# A nanobody on the strands and loops of a bacterial PC4 domain

The surface this nanobody covers is a patch of beta strands, where charged and aromatic side chains sit together, and the loops beside it. It belongs to a bacterial transcriptional coactivator p15 (PC4) C-terminal domain-containing protein.

Target sequence: MDKTISTFSKNKFQEIRIGIREFKGNDLIDIRIWTMTQGTEEMVPTAKGVSMNINLLKDLKKAIAEVEEILKENKMLDKE

Starting nanobody: QVQLQESGGGLVQPGGSLRLSCAASGFIVRDHDLYWVRQAPEKGLEWVSTILSVGGLVYYKDSVKGRFTVSRDNAKNTLYLQMNSLKPEDAAQYYCARLEMNDNTDEPIEYRGQGTQVTVSS

Modelled complex:
């Protein structure tokens, strides 16, 4: 499967795309900065990011949940 | 001095194939993110494909997926675009480019060649 799943703004020039990709027989979660270029109408991918095997999905979810709990405990989530 | 020289364009019938080459000098293609863009007459530049230095990951515009293949030959310091099942809408001047990102400003810096013309007609 090769599909962008979610996109959100990073800054004026860049966005973060989260997608599922196949590369050399591996299924990957791709989290990556995409950027405006000079002259193109579309964002393009950059080397800034991480690709990981989909088998790491549970670990990633657990890690993000733990980050959220720390932020809540420290009252760092302004818009709950 | 960074230079990129595209070649391999030409006239092909719909459904045909072409292989574009991008010879690089002044840098090692393996160490850099490289991409193909194209421009049809009186149109803007359209991104086509990217090959990243990290892991050799490749990305394609949806309209060319399954038909185009980007690759590189590190021994020849050359980037390739294999184009199969060509359509009239693929006719354009094709450019290869090197993308640099400034970590402090996030603004990209690009180097681009002179281009090579692809014409698709019956």
């Amino acid at each position: 499967m090769d599909k962008t799943i979610s996109t959100f703004s990073k800054n004026k020039f860049q966005e973060i795309r989260i997608g599922i990709r196949e590369f050399k027989g591996n299924d990957l979660i791709d989290i990556r900065i995409w950027t405006m270029t000079q002259g193109t109408e579309e964002m393009v991918p950059t080397a800034k990011g991480v690709s990981m095997n989909i088998n790491l999905l549970k670990d990633l979810k657990k890690a993000i949940a733990e980050v959220e709990e720390i932020l809540k405990e420290n009252k760092m989530l302004d818009k709950e | 001095q960074v230079q990129l020289q595209e070649s391999g364009g030409g006239l092909v019938q719909p459904g045909g194939s072409l292989r574009l080459s991008c010879a690089a000098s002044g840098f090692i293609v393996r160490d850099h993110d490289l991409y193909w863009v194209r421009q049809a007459p009186e149109k803007g530049l359209e991104w086509v494909s990217t090959i990243l230095s990290v892991g050799g990951l490749v990305y394609y515009k949806d309209s060319v997926k399954g038909r185009f293949t980007v690759s590189r030959d590190n021994a020849k310091n050359t980037l390739y675009l294999q184009m199969n099942s060509l359509k009239p809408e693929d006719a354009a001047q094709y450019y290869c480019a090197r993308l640099e990102m400034n970590d402090n400003t996030d603004e990209p810096i690009e180097y681009r060649g002179q281009g090579t013309q692809v014409t698709v007609s019956s």

All structures and changes in binding here are computed, not measured. Each variant edits the parent sequence, meaning the best nanobody so far. Numbering is sequential along each chain and follows no antibody scheme.

## CDR3 beside the target's Thr37

Should we expect Glu110 to Leu to boost binding?

Result: Yes, a large boost is predicted. In the CDR3 loop, Glu110 lies against the target's Thr37 and Gln38, while Leu touches only Thr37. An uncharged side chain may suit that threonine's methyl group better. Other contacts shift too: the binder's Tyr35 engages the target's Val44 and Pro45, while its Met101 and Asp106 lose contacts. Leu110 is carried forward.

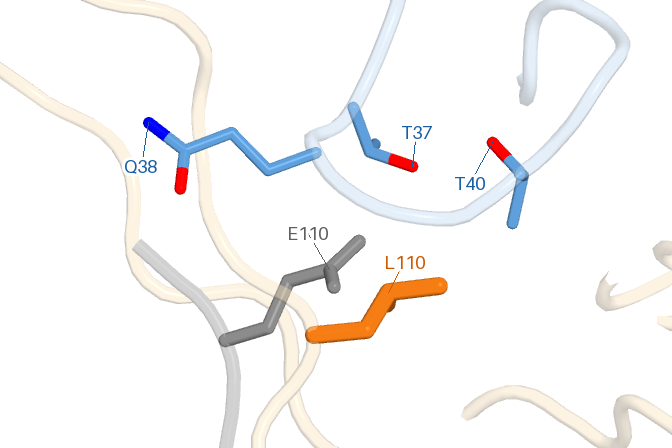
Glu110 to Leu, with the old side chain gray, the new one orange, and the target's Thr37, Gln38 and Thr40 blue. Throughout, dashed lines are the polar contacts of just the one model drawn; the text counts only contacts that most of the models share.

## CDR2 and neighboring CDR1

Does Thr50 to Asn improve predicted affinity?

Result: No, predicted affinity drops. Both residues rest on the target's Pro45 from CDR2, but the binder's Trp47 loses its hold on the target's Glu42. The more polar Asn may be a poorer partner for a proline ring.

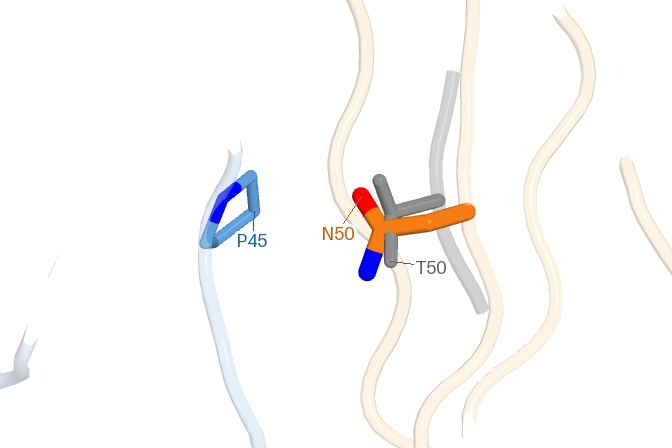
Thr50 to Asn beside the target's Pro45.

Is modelled binding tighter or looser after Leu57 to Phe?

Result: Neither, really, in the prediction. Leu57 in CDR2 touches the target's Phe23, and the larger ring also reaches its Leu28 and Ser51. The extra contact brings no clear benefit, so the parent sequence stands.

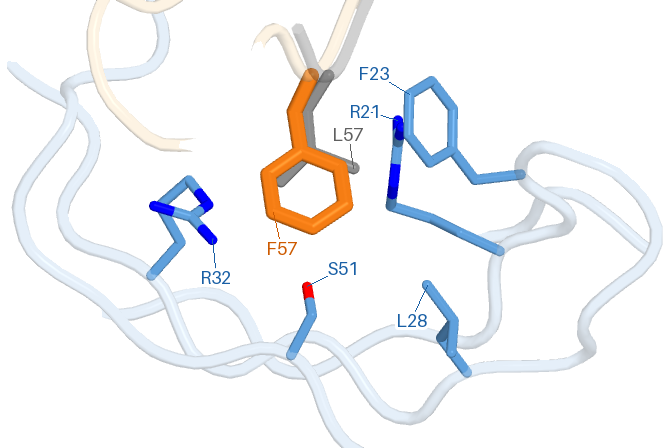
Leu57 to Phe near the target's Phe23, Leu28 and Ser51.

True or false: Tyr35 to Ser with Thr50 to Val is predicted to loosen binding.

Result: True, predicted binding is far weaker. In the parent sequence, Tyr35 of CDR1 meets the target's Val44 and hydrogen-bonds to the backbone of its Pro45, a residue the binder's Thr50 also touches. The variant cannot be placed reliably, so its contacts are unknown, and neither edit can be blamed alone.

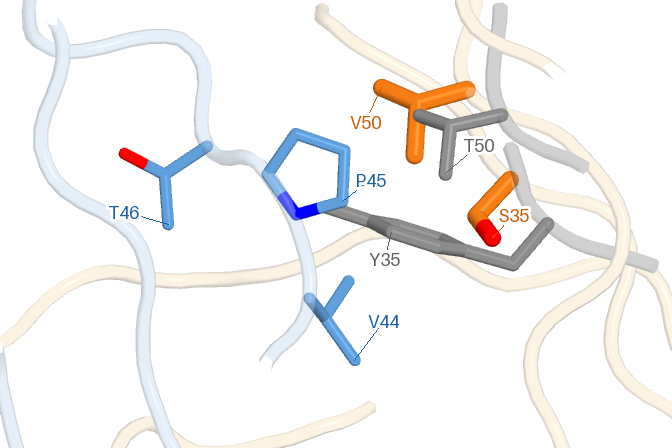
Tyr35 to Ser and Thr50 to Val, with the target's Val44, Pro45 and Thr46.

## The rim near the target's Phe13

Could you say whether Thr105 to Tyr is a favorable edit?

Result: No, it is predicted to be unfavorable. Thr105 in CDR3 only grazes the target's Phe13, and Tyr finds no lasting partner. So faint a contact does little to explain the decline.

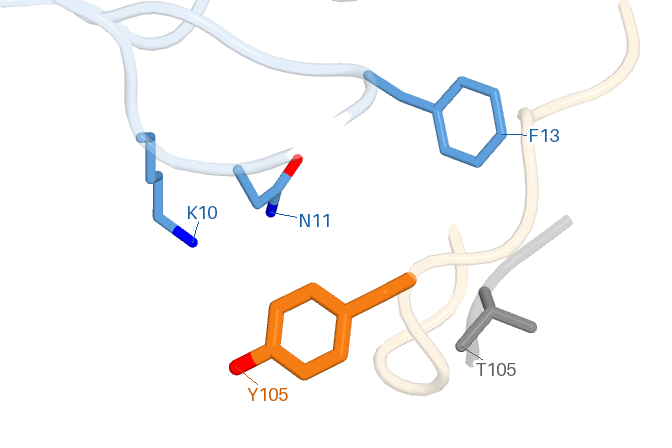
Thr105 to Tyr near the target's Lys10, Asn11 and Phe13.

## The strands around the target's Arg32

Should we expect stronger binding from Tyr59 to Glu?

Result: No, expect a steep decline. Tyr59 in CDR2 nestles among the target's Arg21, Arg32, Trp34 and Pro45, and hydrogen-bonds to its Asp30 and Arg32. Glu still touches Pro45 and forms a salt bridge with Arg21, but loses those hydrogen bonds and the packing against Arg32 and Trp34. Its negative charge beside Asp30 probably adds to the cost.

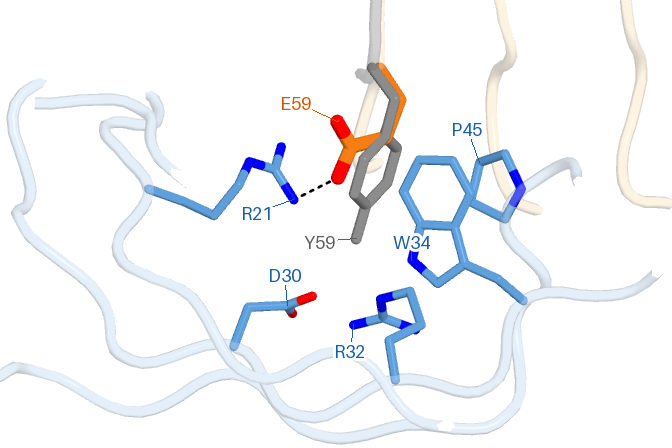
Tyr59 to Glu among the target's Arg21, Asp30, Arg32, Trp34 and Pro45.

Does Leu52 to Trp raise the computed affinity?

Result: No, computed affinity falls sharply. Leu52 in CDR2 fits against the target's Arg32, Thr46 and Ala47. Trp trades Arg32 for the target's Pro45, which the binder's Thr50 no longer touches, suggesting that the bulky ring crowds its neighbor.

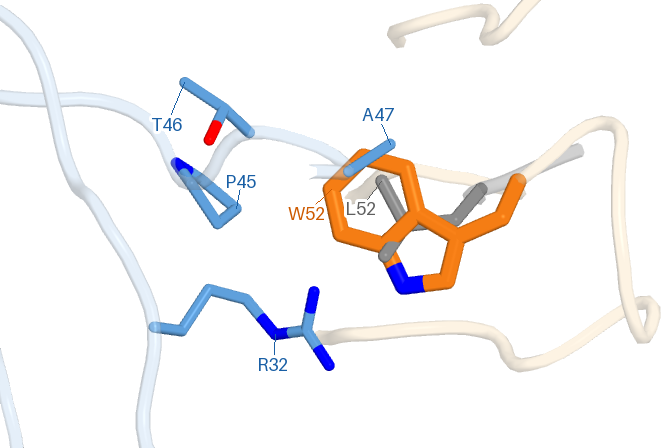
Leu52 to Trp with the target's Arg32, Pro45, Thr46 and Ala47.

## The target's Gln38 loop and the strand face

Tighter or looser predicted binding after Pro108 to Ser?

Result: Tighter, as predicted for this variant. Either residue makes a backbone-to-backbone hydrogen bond from CDR3 to the target's Gln38. The binder's Met101 regains the target's Lys48, while the binder's Glu107 leaves the target's Thr37 and Gln38. Removing proline's rigid ring without adding a branched side chain may let the loop settle. Ser108 joins the parent sequence.

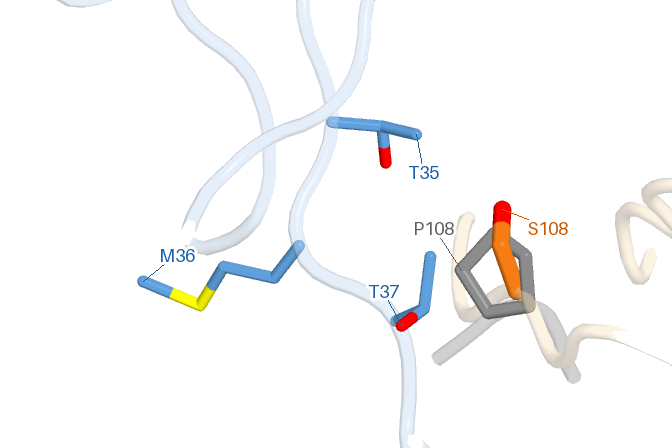
Pro108 to Ser beside the target's Thr35, Met36 and Thr37.

True or false: the Tyr59 to Gln variant is modelled to bind more tightly than the parent sequence.

Result: False, modelled binding is much looser. Gln keeps only the target's Trp34 and Pro45, with no hydrogen bonds. Since a neutral residue also fares badly, repulsion is probably not the whole story for Glu.

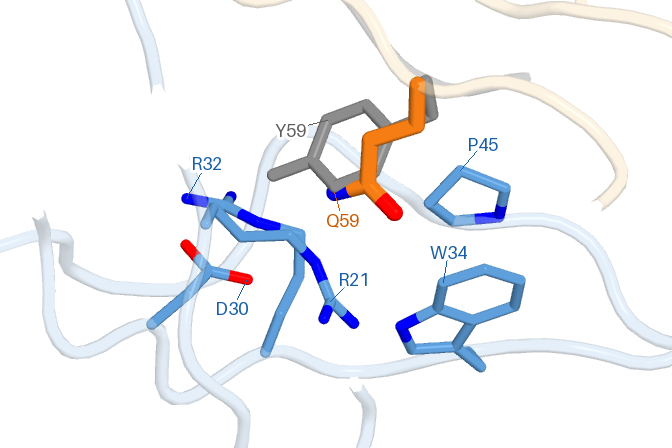
Tyr59 to Gln facing the target's Arg21, Asp30, Arg32, Trp34 and Pro45.

Is Leu110 to Val a favorable edit?

Result: No, the prediction is strongly unfavorable. Leu reaches the target's Thr37, whereas Val holds no consistent contact, and the binder's Ser108 loses its backbone bond to the target's Gln38. Being hydrophobic seems insufficient here without leucine's length.

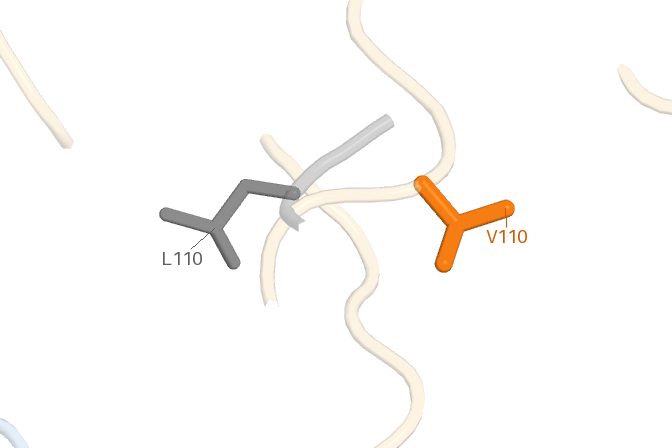
Leu110 to Val, with the old binder laid onto the new pose and no target residue close enough to draw.

Should we expect Ser108 to Thr to boost binding?

Result: No, expect a large drop. Thr keeps serine's backbone bond to the target's Gln38 and even adds contact with its Thr37, so the contacts do not explain the loss. Branching next to the backbone might strain the loop.

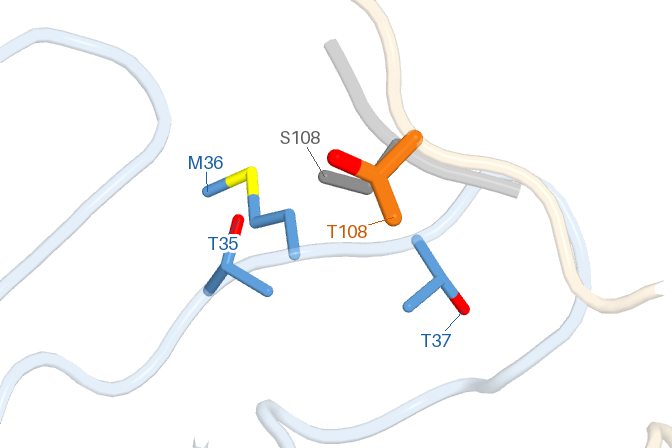
Ser108 to Thr beside the target's Thr35, Met36 and Thr37.

Do Ile109 to Thr and Leu110 to Glu together improve predicted affinity?

Result: No, predicted affinity drops. Thr109 touches the target's Gln38 as Ile did, but Glu110 only skims its Thr37 and Gly39, and the binder's Tyr35 loses its hydrogen bond. This fits the earlier preference for Leu110, though Thr109 is never tested alone.

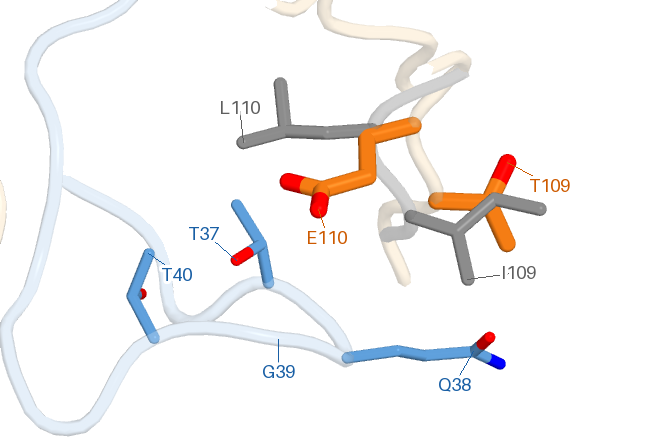
Ile109 to Thr and Leu110 to Glu along the target's Thr37, Gln38, Gly39 and Thr40.

## CDR2 near the target's Arg21 and Phe23

Is computed binding tighter or looser after Leu57 to Tyr with Val58 to Thr?

Result: Computed binding is tighter. Tyr57 keeps leucine's contact with the target's Phe23 and adds its Ser51, while Thr58 retains the backbone hydrogen bond to the target's Arg21. The added hydroxyls may suit this partly polar patch, but neither edit is isolated. Both are carried forward.

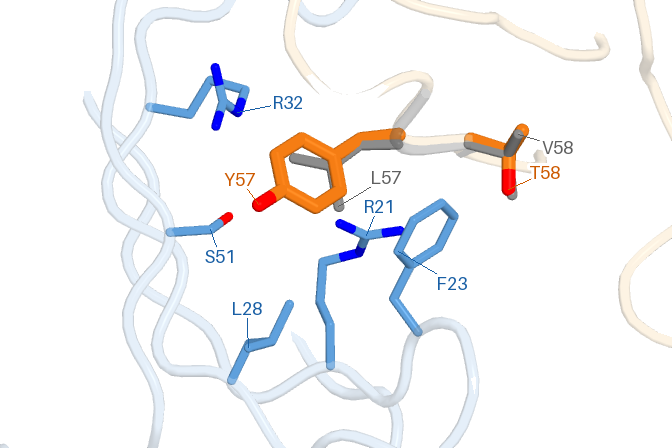
Leu57 to Tyr and Val58 to Thr near the target's Arg21, Phe23 and Ser51.

True or false: Tyr59 to Leu is predicted to weaken binding.

Result: True, and the predicted loss is large. Of tyrosine's partners, Leu retains only the target's Pro45. The binder's Tyr57 shifts onto the target's Asp30 and Arg32, apparently without compensating. All the replacements tried suggest that this site needs tyrosine's combination of ring and hydroxyl.

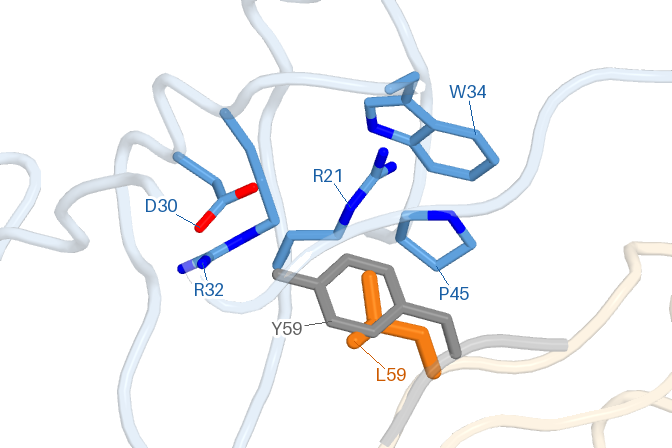
Tyr59 to Leu amid the target's Arg21, Asp30, Arg32, Trp34 and Pro45.

## Around the target's Val44, Asn11 and Phe23

Could you say whether Tyr35 to Asp with Asp106 to Pro is favorable?

Result: No, the pair is predicted to be very unfavorable. It replaces the ring lying on the target's Val44 and the CDR3 side chain hydrogen-bonded to the target's Asn11. No dependable bound arrangement emerges. A charge beside valine or a stiffened loop could each be responsible.

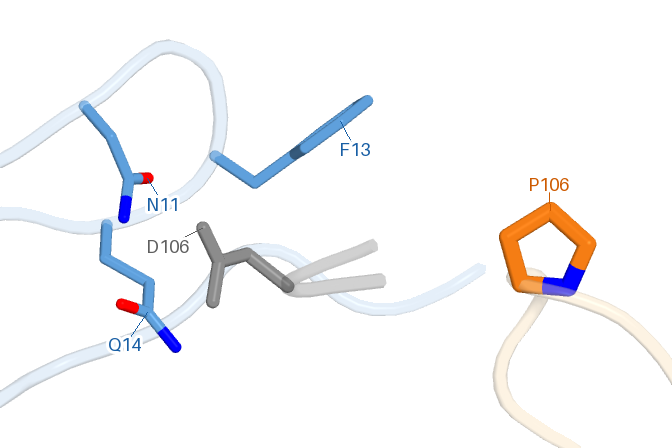
Asp106 to Pro, with the variant laid onto the earlier design's pose, near the target's Asn11, Phe13 and Gln14.

Should we expect a gain in binding from Thr58 to Tyr?

Result: No, expect a decline. Tyr preserves the backbone bond to the target's Arg21 and adds contact with its Phe23, which leaves the decline unexplained.

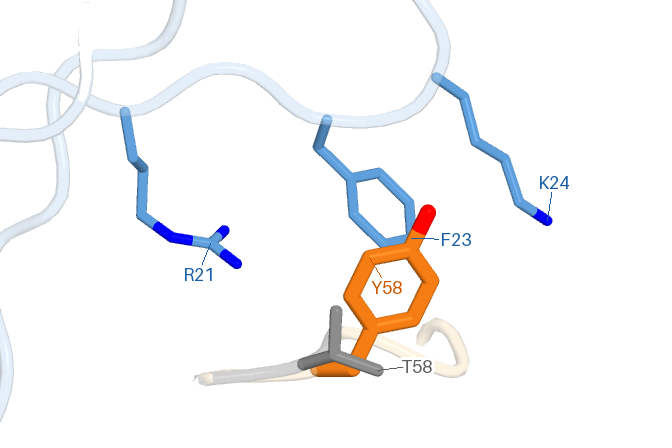
Thr58 to Tyr beside the target's Arg21, Phe23 and Lys24.

Do Tyr35 to Met and Asp106 to Tyr improve modelled affinity?

Result: No, modelled affinity is about steady. Met35 still covers the target's Val44 but loses the bond to its Pro45. Tyr106 gives up a hydrogen bond to the target's Asn11, yet stays against it and reaches the target's Gln14. Each edit may be tolerated, or their effects may cancel. The parent sequence stays.

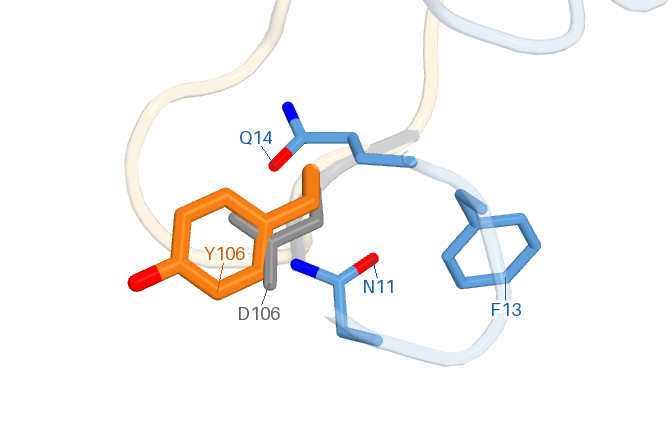
Asp106 to Tyr with the target's Asn11, Phe13 and Gln14.

## The whole interface

The best design combines Glu110 to Leu, Pro108 to Ser, Leu57 to Tyr and Val58 to Thr. It is predicted to bind far better than the starting nanobody, with moderate confidence in the modelled interface.

Final sequence: QVQLQESGGGLVQPGGSLRLSCAASGFIVRDHDLYWVRQAPEKGLEWVSTILSVGGYTYYKDSVKGRFTVSRDNAKNTLYLQMNSLKPEDAAQYYCARLEMNDNTDESILYRGQGTQVTVSS

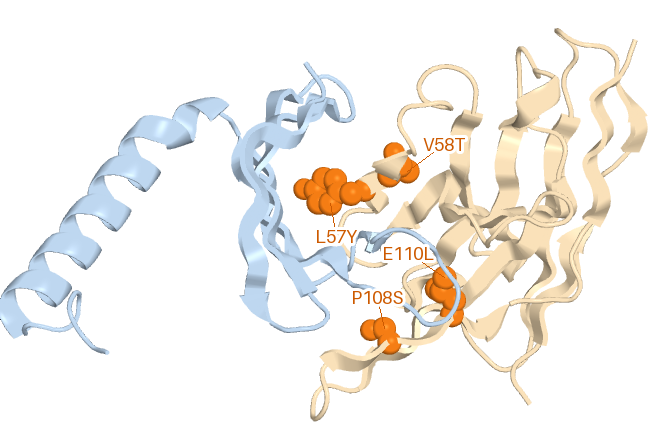
The final complex, with the target pale blue, the binder pale orange, and side chains that differ from the start as orange spheres.

On the strand face, the predictions favor keeping the binder's Tyr59, which packs broadly and hydrogen-bonds to the target's Asp30 and Arg32. Nearby in the binder, they prefer Leu52 over bulky Trp, Thr50 over Asn, and Tyr57 paired with Thr58. Binder position 35 seems to want a large, mostly nonpolar side chain against the target's Val44, though that evidence comes only from paired edits.

Along the target's Thr37 and Gln38, the predictions favor leucine's nonpolar reach at binder position 110 and a small, unbranched Ser at 108. They argue against Glu or Val at 110, Thr at 108, and Tyr at 58 or 105, and against choosing a side chain simply because it touches more of the target.